Stepwise substitution of a minibinder against a MIP18 family-like protein

The target is a MIP18 family-like domain-containing protein from Pseudomonadota: MSQTEQLEGTPLIQPSSTDHALHVDVVEACRSVYDPEIPVNIFDLGLVYTILIDDENAVKVIMTLTAPGCPVAGEMPGWVADAVSSVPGVKQVDVDLVWEPPWGMDMMSDEARLELGFM

The starting design is a three-helix minibinder of 65 residues: HLQYFVMLRKQGYSRLTAEYLYALAEAAYNDYYRKNPSSEEDKRIYSRYFDFHMEGYLEALRELQ

The site is mostly loops. Binder helix 1 meets target Ile38, Trp103, Met105 and Leu116 through Phe118. Helix 2 reaches target Pro68, Met105 and Phe118, while helix 3 covers target Pro68 and much of the stretch from Trp99 to Gly104.

All structures and outcomes here come from computation rather than measurement. Each mutant is made from, and compared with, the best design so far, called the incumbent. Residues belong to the binder unless marked as the target's.

The first mutant has glutamate in place of Thr17, arginine in place of Ala28 and lysine in place of Leu61. It ranks higher and becomes the incumbent. These positions in helices 2 and 3 make no steady target contact before or after. Phe5 newly touches target Gly117, but the contacts offer little further explanation.

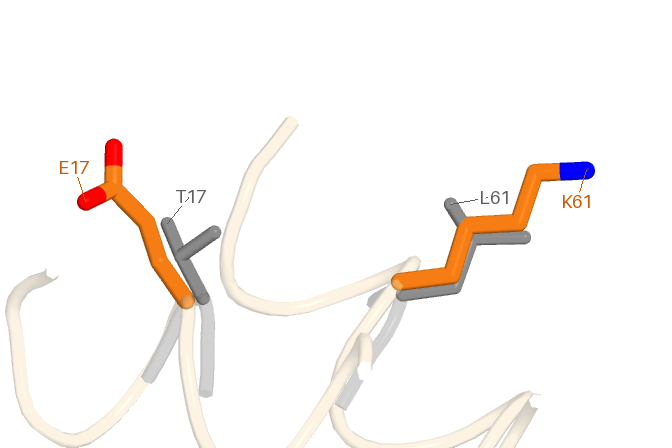
Glutamate replaces Thr17 and lysine replaces Leu61, with old side chains gray and new ones orange; target residues, blue in other close-ups, are too distant to appear. Each close-up shows one of several predicted models, with close polar atoms joined by dashes; some don't hold up in repeat predictions, and the text doesn't count them.

Leucine in place of both Arg9 and Glu19 is predicted to be harmless but no improvement, so the incumbent stays. Position 9 trades a hydrogen bond to the backbone of target Gly117 for packing against target Phe118. Position 19 shifts from target Phe118, its partner in the incumbent, to target Met105. A lost polar bond and new nonpolar contacts may cancel out.

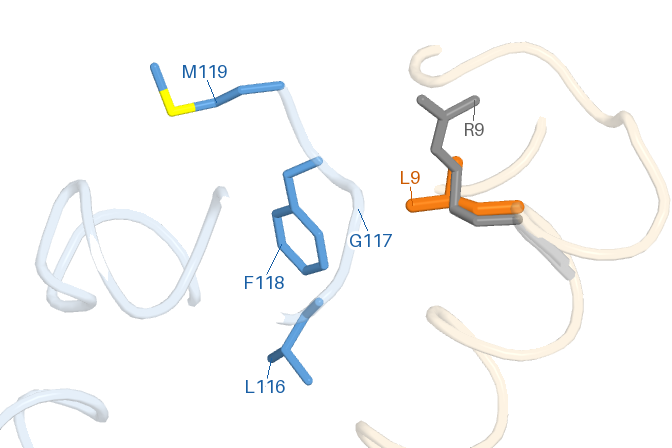
Leucine replaces Arg9 beside target Gly117 and Phe118.

With isoleucine in place of His1, methionine in place of Phe5 and valine in place of Arg48, the design ranks far lower. It cannot be placed reliably on the target. In the incumbent, His1 touches target Ala67, Phe5 lies against target Met105, Gly117 and Phe118, and Arg48 forms a salt bridge with target Glu100. Losing the ring or the charge could be responsible.

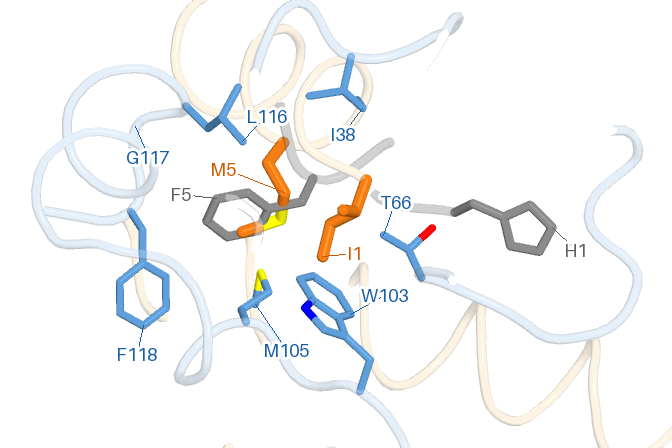
Methionine replaces Phe5 and isoleucine replaces His1, overlaid on the incumbent's pose near target Thr66, Met105 and Phe118.

Tyrosine in place of Gln3, with lysine in place of Arg48, is expected to reduce affinity. Position 3 still touches target Ile38. Lysine keeps the salt bridge to target Glu100 but loses arginine's contact with target Pro102, suggesting that shape matters here as well as charge.

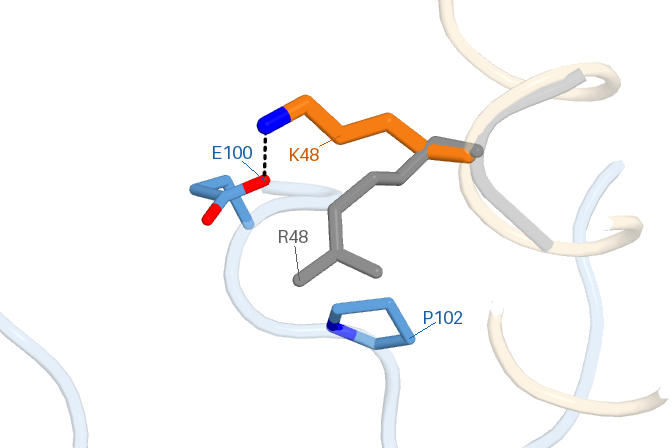
Lysine replaces Arg48 beside target Glu100 and Pro102.

A mutant with arginine in place of Glu19 and isoleucine in place of Tyr22 is expected to be a much weaker binder. Its position on the target is uncertain. The original helix 2 residues touch target Phe118 and Met105, respectively. Isoleucine may lack tyrosine's reach, though the charge reversal could also contribute.

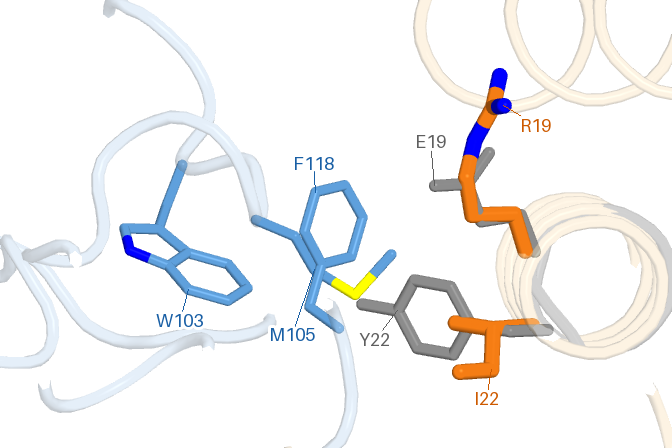
Isoleucine replaces Tyr22 and arginine replaces Glu19, overlaid on the incumbent's pose near target Met105 and Phe118.

Proline in place of Arg48 and glycine in place of Phe52 are together predicted to be very harmful. No dependable complex emerges. The pair removes the charged partner of target Glu100 and the ring covering target Pro102, Trp103 and Gly104. Both new residues also tend to destabilize helices, so helix 3 itself may suffer.

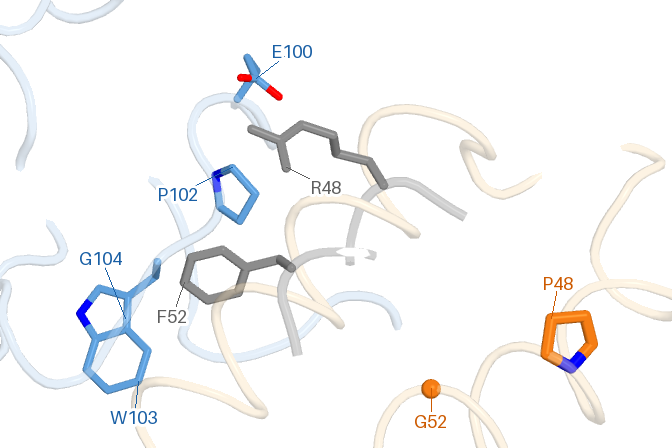
Glycine replaces Phe52 and proline replaces Arg48, overlaid on the incumbent's pose near target Glu100, Pro102 and Trp103.

The next mutant carries tryptophan in place of Leu2, methionine in place of Tyr22 and isoleucine in place of Tyr46, and ranks far lower. Its binding geometry is unresolved. Leu2 sits among target Ile38, Trp103 and Met105, where tryptophan may be too bulky. The other substitutions take aromatic rings away from target Met105 and Pro68.

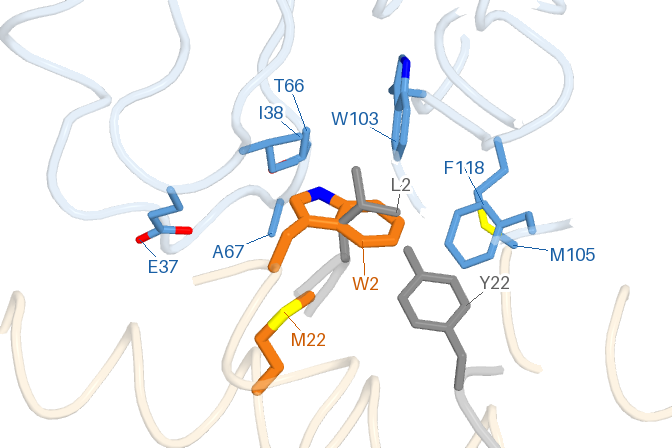
Tryptophan replaces Leu2 and methionine replaces Tyr22 near target Ile38, Trp103 and Met105.

Leucine in place of Glu19, with glutamate in place of Leu24, is expected to enhance affinity, and both are carried forward. Where Glu19 touches only target Phe118, Leu19 also reaches target Met105. A nonpolar side chain plausibly suits this hydrophobic pair, and losing Arg9 may have masked that benefit earlier. Position 24 makes no steady target contact in either form, but could contribute indirectly.

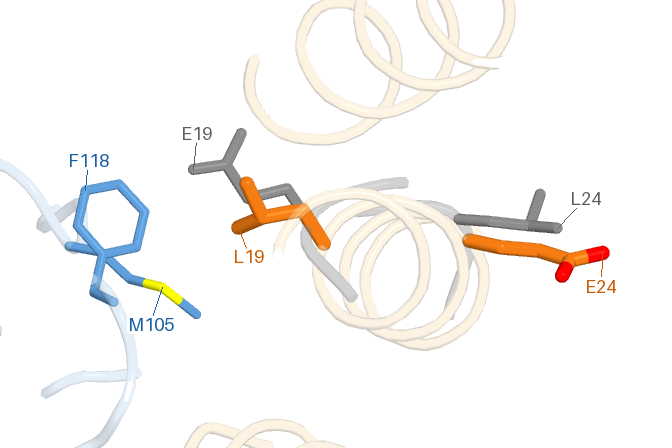
Leucine replaces Glu19 and glutamate replaces Leu24, shown with target Met105 and Phe118.

With tyrosine in place of both Val6 and Arg15, the design is expected to be a much weaker binder. Tyr6 keeps target Leu116 and adds target Phe118, which position 15 still touches. However, Phe5 loses target Gly117 and Leu19 loses target Phe118. The added rings may crowd out existing packing.

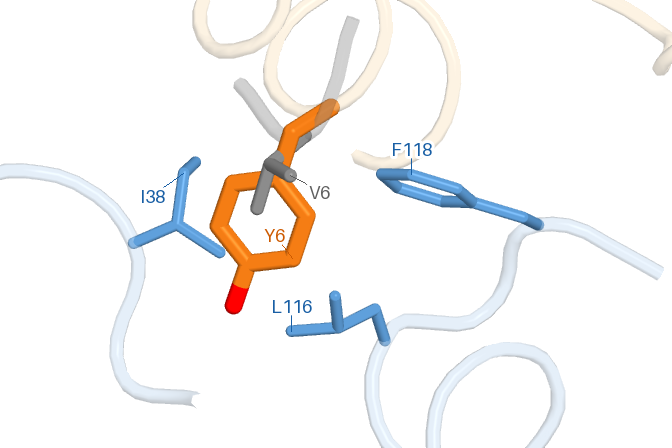
Tyrosine replaces Val6 near target Leu116 and Phe118.

Combining leucine in place of Arg9 with tryptophan in place of Tyr22 is predicted to be harmful. Trp22 stays against target Met105, while Leu9 again swaps the backbone hydrogen bond for contact with target Phe118. Arg15 and Leu19 both lose that ring, and Phe5 loses target Gly117, suggesting a poorer fit around this loop.

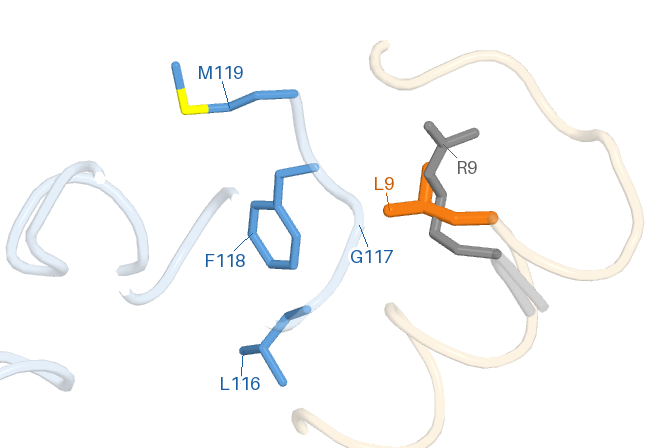
Leucine replaces Arg9 alongside target Leu116 through Met119.

A mutant with glutamate in place of Arg15 and alanine in place of Tyr29 ranks lower. Glu15 still touches target Phe118, but alanine cannot make tyrosine's hydrogen bond to the backbone of target Pro68. Although Tyr46 gains target Gly69, His1, Phe5 and Leu19 lose target Ala67, Gly117 and Phe118, respectively. Either substitution could be loosening the interface.

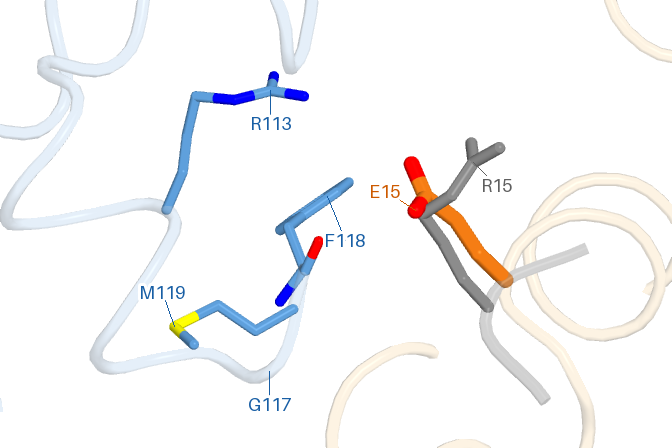
Glutamate replaces Arg15 near target Arg113 and Phe118.

Histidine in place of Gln3, leucine in place of Tyr20 and asparagine in place of His53 are together expected to reduce affinity sharply. Position 3 leaves target Ile38 and hydrogen-bonds to target Glu37, while Tyr29 loses its bond to target Pro68. Positions 20 and 53 have no steady target contact either way, so the contacts scarcely explain the size of the drop.

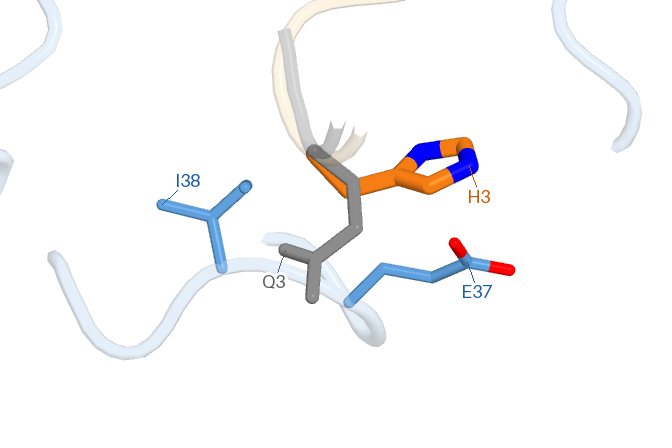
Histidine replaces Gln3 beside target Glu37 and Ile38.

With phenylalanine in place of Leu2 and glutamine in place of Tyr46, the design ranks far lower. It finds no convincing placement. A ring may fit poorly in leucine's space by target Ile38, Trp103 and Met105, or target Pro68 may need the flat face of Tyr46. These positions again change together, so their effects cannot be separated.

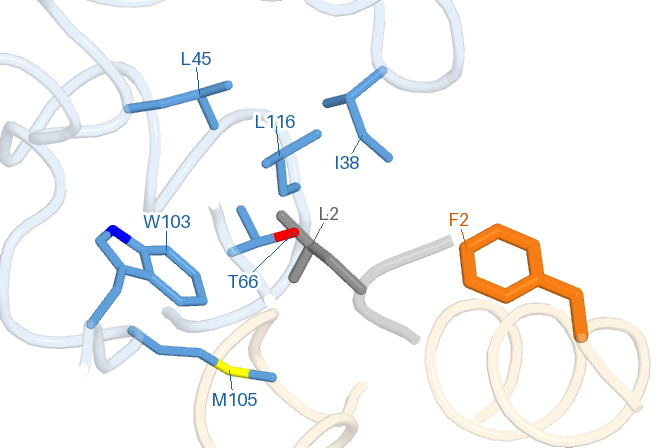
Phenylalanine replaces Leu2, overlaid on the incumbent's pose near target Ile38, Trp103 and Met105.

The combination of glutamine in place of Tyr22, tryptophan in place of Arg48 and lysine in place of Phe52 is predicted to be very harmful. The complex is too uncertain to show new contacts. Polar side chains replace the rings on target Met105 and Pro102 through Gly104, and target Glu100 loses its charged partner, all plausible costs.

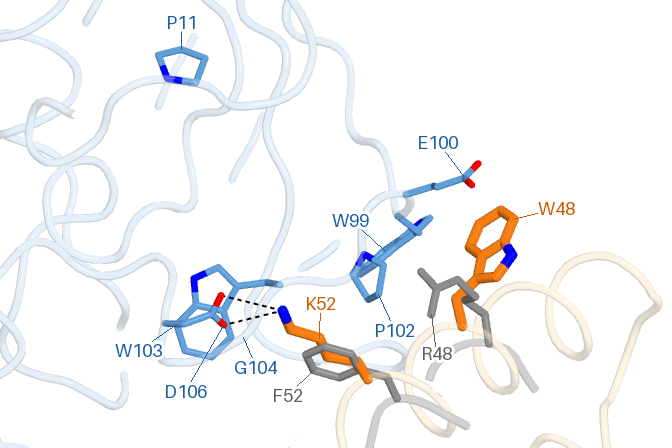
Lysine replaces Phe52 and tryptophan replaces Arg48 near target Glu100, Pro102 and Trp103.

A mutant with histidine in place of Gln3 and tryptophan in place of Tyr49 is expected to be a stronger binder, and becomes the incumbent. In helix 3, Trp49 keeps tyrosine's contacts with target Pro68, Trp99 and Pro102 and extends to target Thr66, Ala67 and Trp103. It also hydrogen-bonds to the backbone of target Trp99. The larger indole ring, with its NH donor, seems well suited to bridging these loops. His3 only grazes target Glu37 and Ile38, making Trp49 the likelier cause, though it is not tested alone.

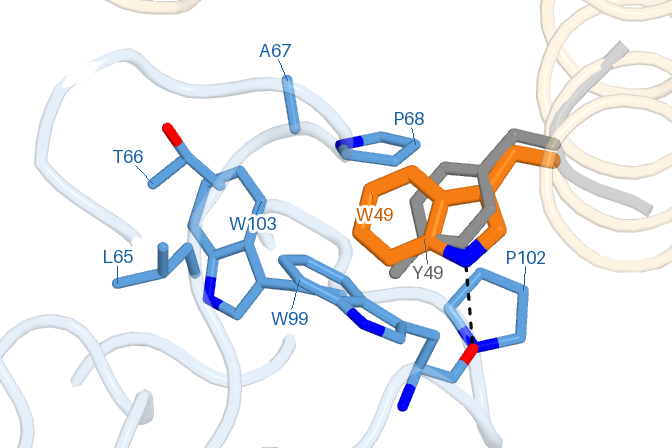
Tryptophan replaces Tyr49 among target Thr66, Pro68, Trp99 and Trp103.

Methionine in place of Leu2, with leucine in place of both Arg48 and Phe52, is expected to reduce affinity greatly. No reliable bound arrangement appears. Leucine can neither pair with the charge of target Glu100 nor offer a flat ring to target Pro102, and methionine changes the shape facing target Ile38. Hydrophobicity alone appears insufficient.

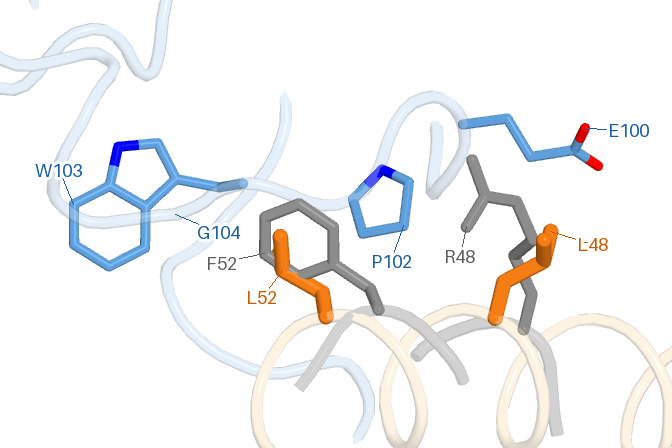
Leucines replace Phe52 and Arg48 near target Glu100, Pro102 and Gly104.

With glutamine in place of Phe5, isoleucine in place of Arg9 and valine in place of Phe52, the mutant ranks far lower. Its docking is uncertain. It gives up rings against target Phe118 and Trp103 and the side chain bonded to target Gly117, which probably weakens the hold of helices 1 and 3 at once.

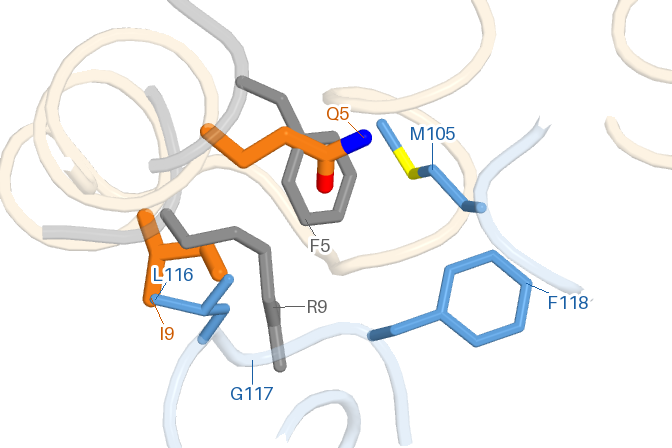
Glutamine replaces Phe5 and isoleucine replaces Arg9, overlaid on the incumbent's pose near target Met105, Gly117 and Phe118.

Asparagine in place of Arg9, with phenylalanine in place of Trp49, is predicted to be very harmful. Asn9 preserves the hydrogen bond to target Gly117, whereas Phe49 loses the bond to target Trp99 and the contacts with target Thr66, Ala67 and Trp103. This supports a role for the indole, although Phe5 and Leu19 also lose target Gly117 and Phe118, respectively.

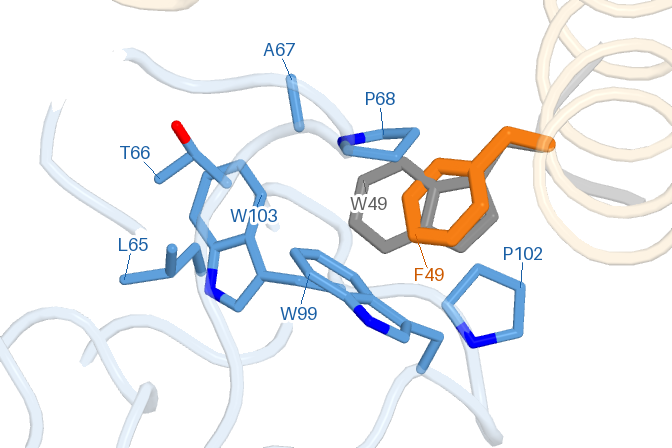
Phenylalanine replaces Trp49 among target Thr66, Pro68, Trp99 and Trp103.

A mutant with alanine in place of Tyr29 and phenylalanine in place of Tyr46 is expected to be a weaker binder. Phe46 keeps target Pro68 and adds target Gly69, but position 29 loses its hydrogen bond and His1 leaves target Ala67. Both mutants with Ala29 share these losses, suggesting that the tyrosine helps hold this target loop.

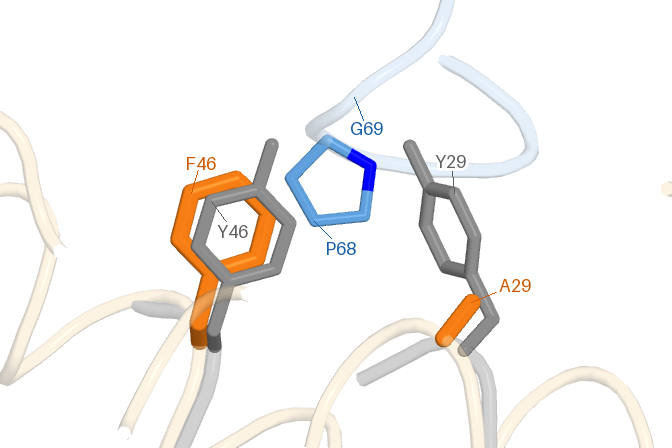
Phenylalanine replaces Tyr46 and alanine replaces Tyr29 beside target Pro68 and Gly69.

The best design overall carries His3, Glu17, Leu19, Glu24, Arg28, Trp49 and Lys61. It ranks far higher than the start, and its interface is predicted with confidence.

Its sequence is: HLHYFVMLRKQGYSRLEALYLYAEAEARYNDYYRKNPSSEEDKRIYSRWFDFHMEGYLEAKRELQ

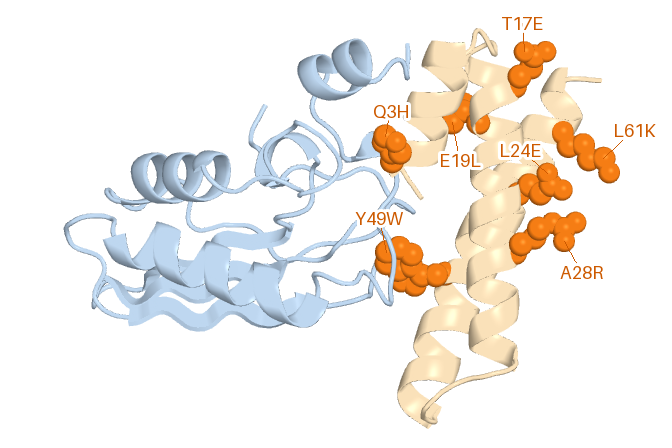
The final complex shows the target in pale blue and the binder in pale orange, with side chains that differ from the start as orange spheres.

For this target, the predictions favor nonpolar packing supported by well-placed polar bonds. On helix 3, they favor tryptophan at 49 between the target's Pro68 and Trp99 loops, aromatic rings at 46 and 52, and arginine at 48 to reach target Glu100 and Pro102. Around target Met105 and Phe118, they favor leucines at 2 and 19, phenylalanine at 5 and tyrosine at 22. Arg9 and Tyr29 supply hydrogen bonds to exposed target backbone.

The predictions argue against bulky rings at 2, 6 and 15, nonaromatic side chains at 5, 22, 46 and 52, alanine at 29, and losing the charge at 48. Because every mutant combines substitutions, each of these preferences remains an inference.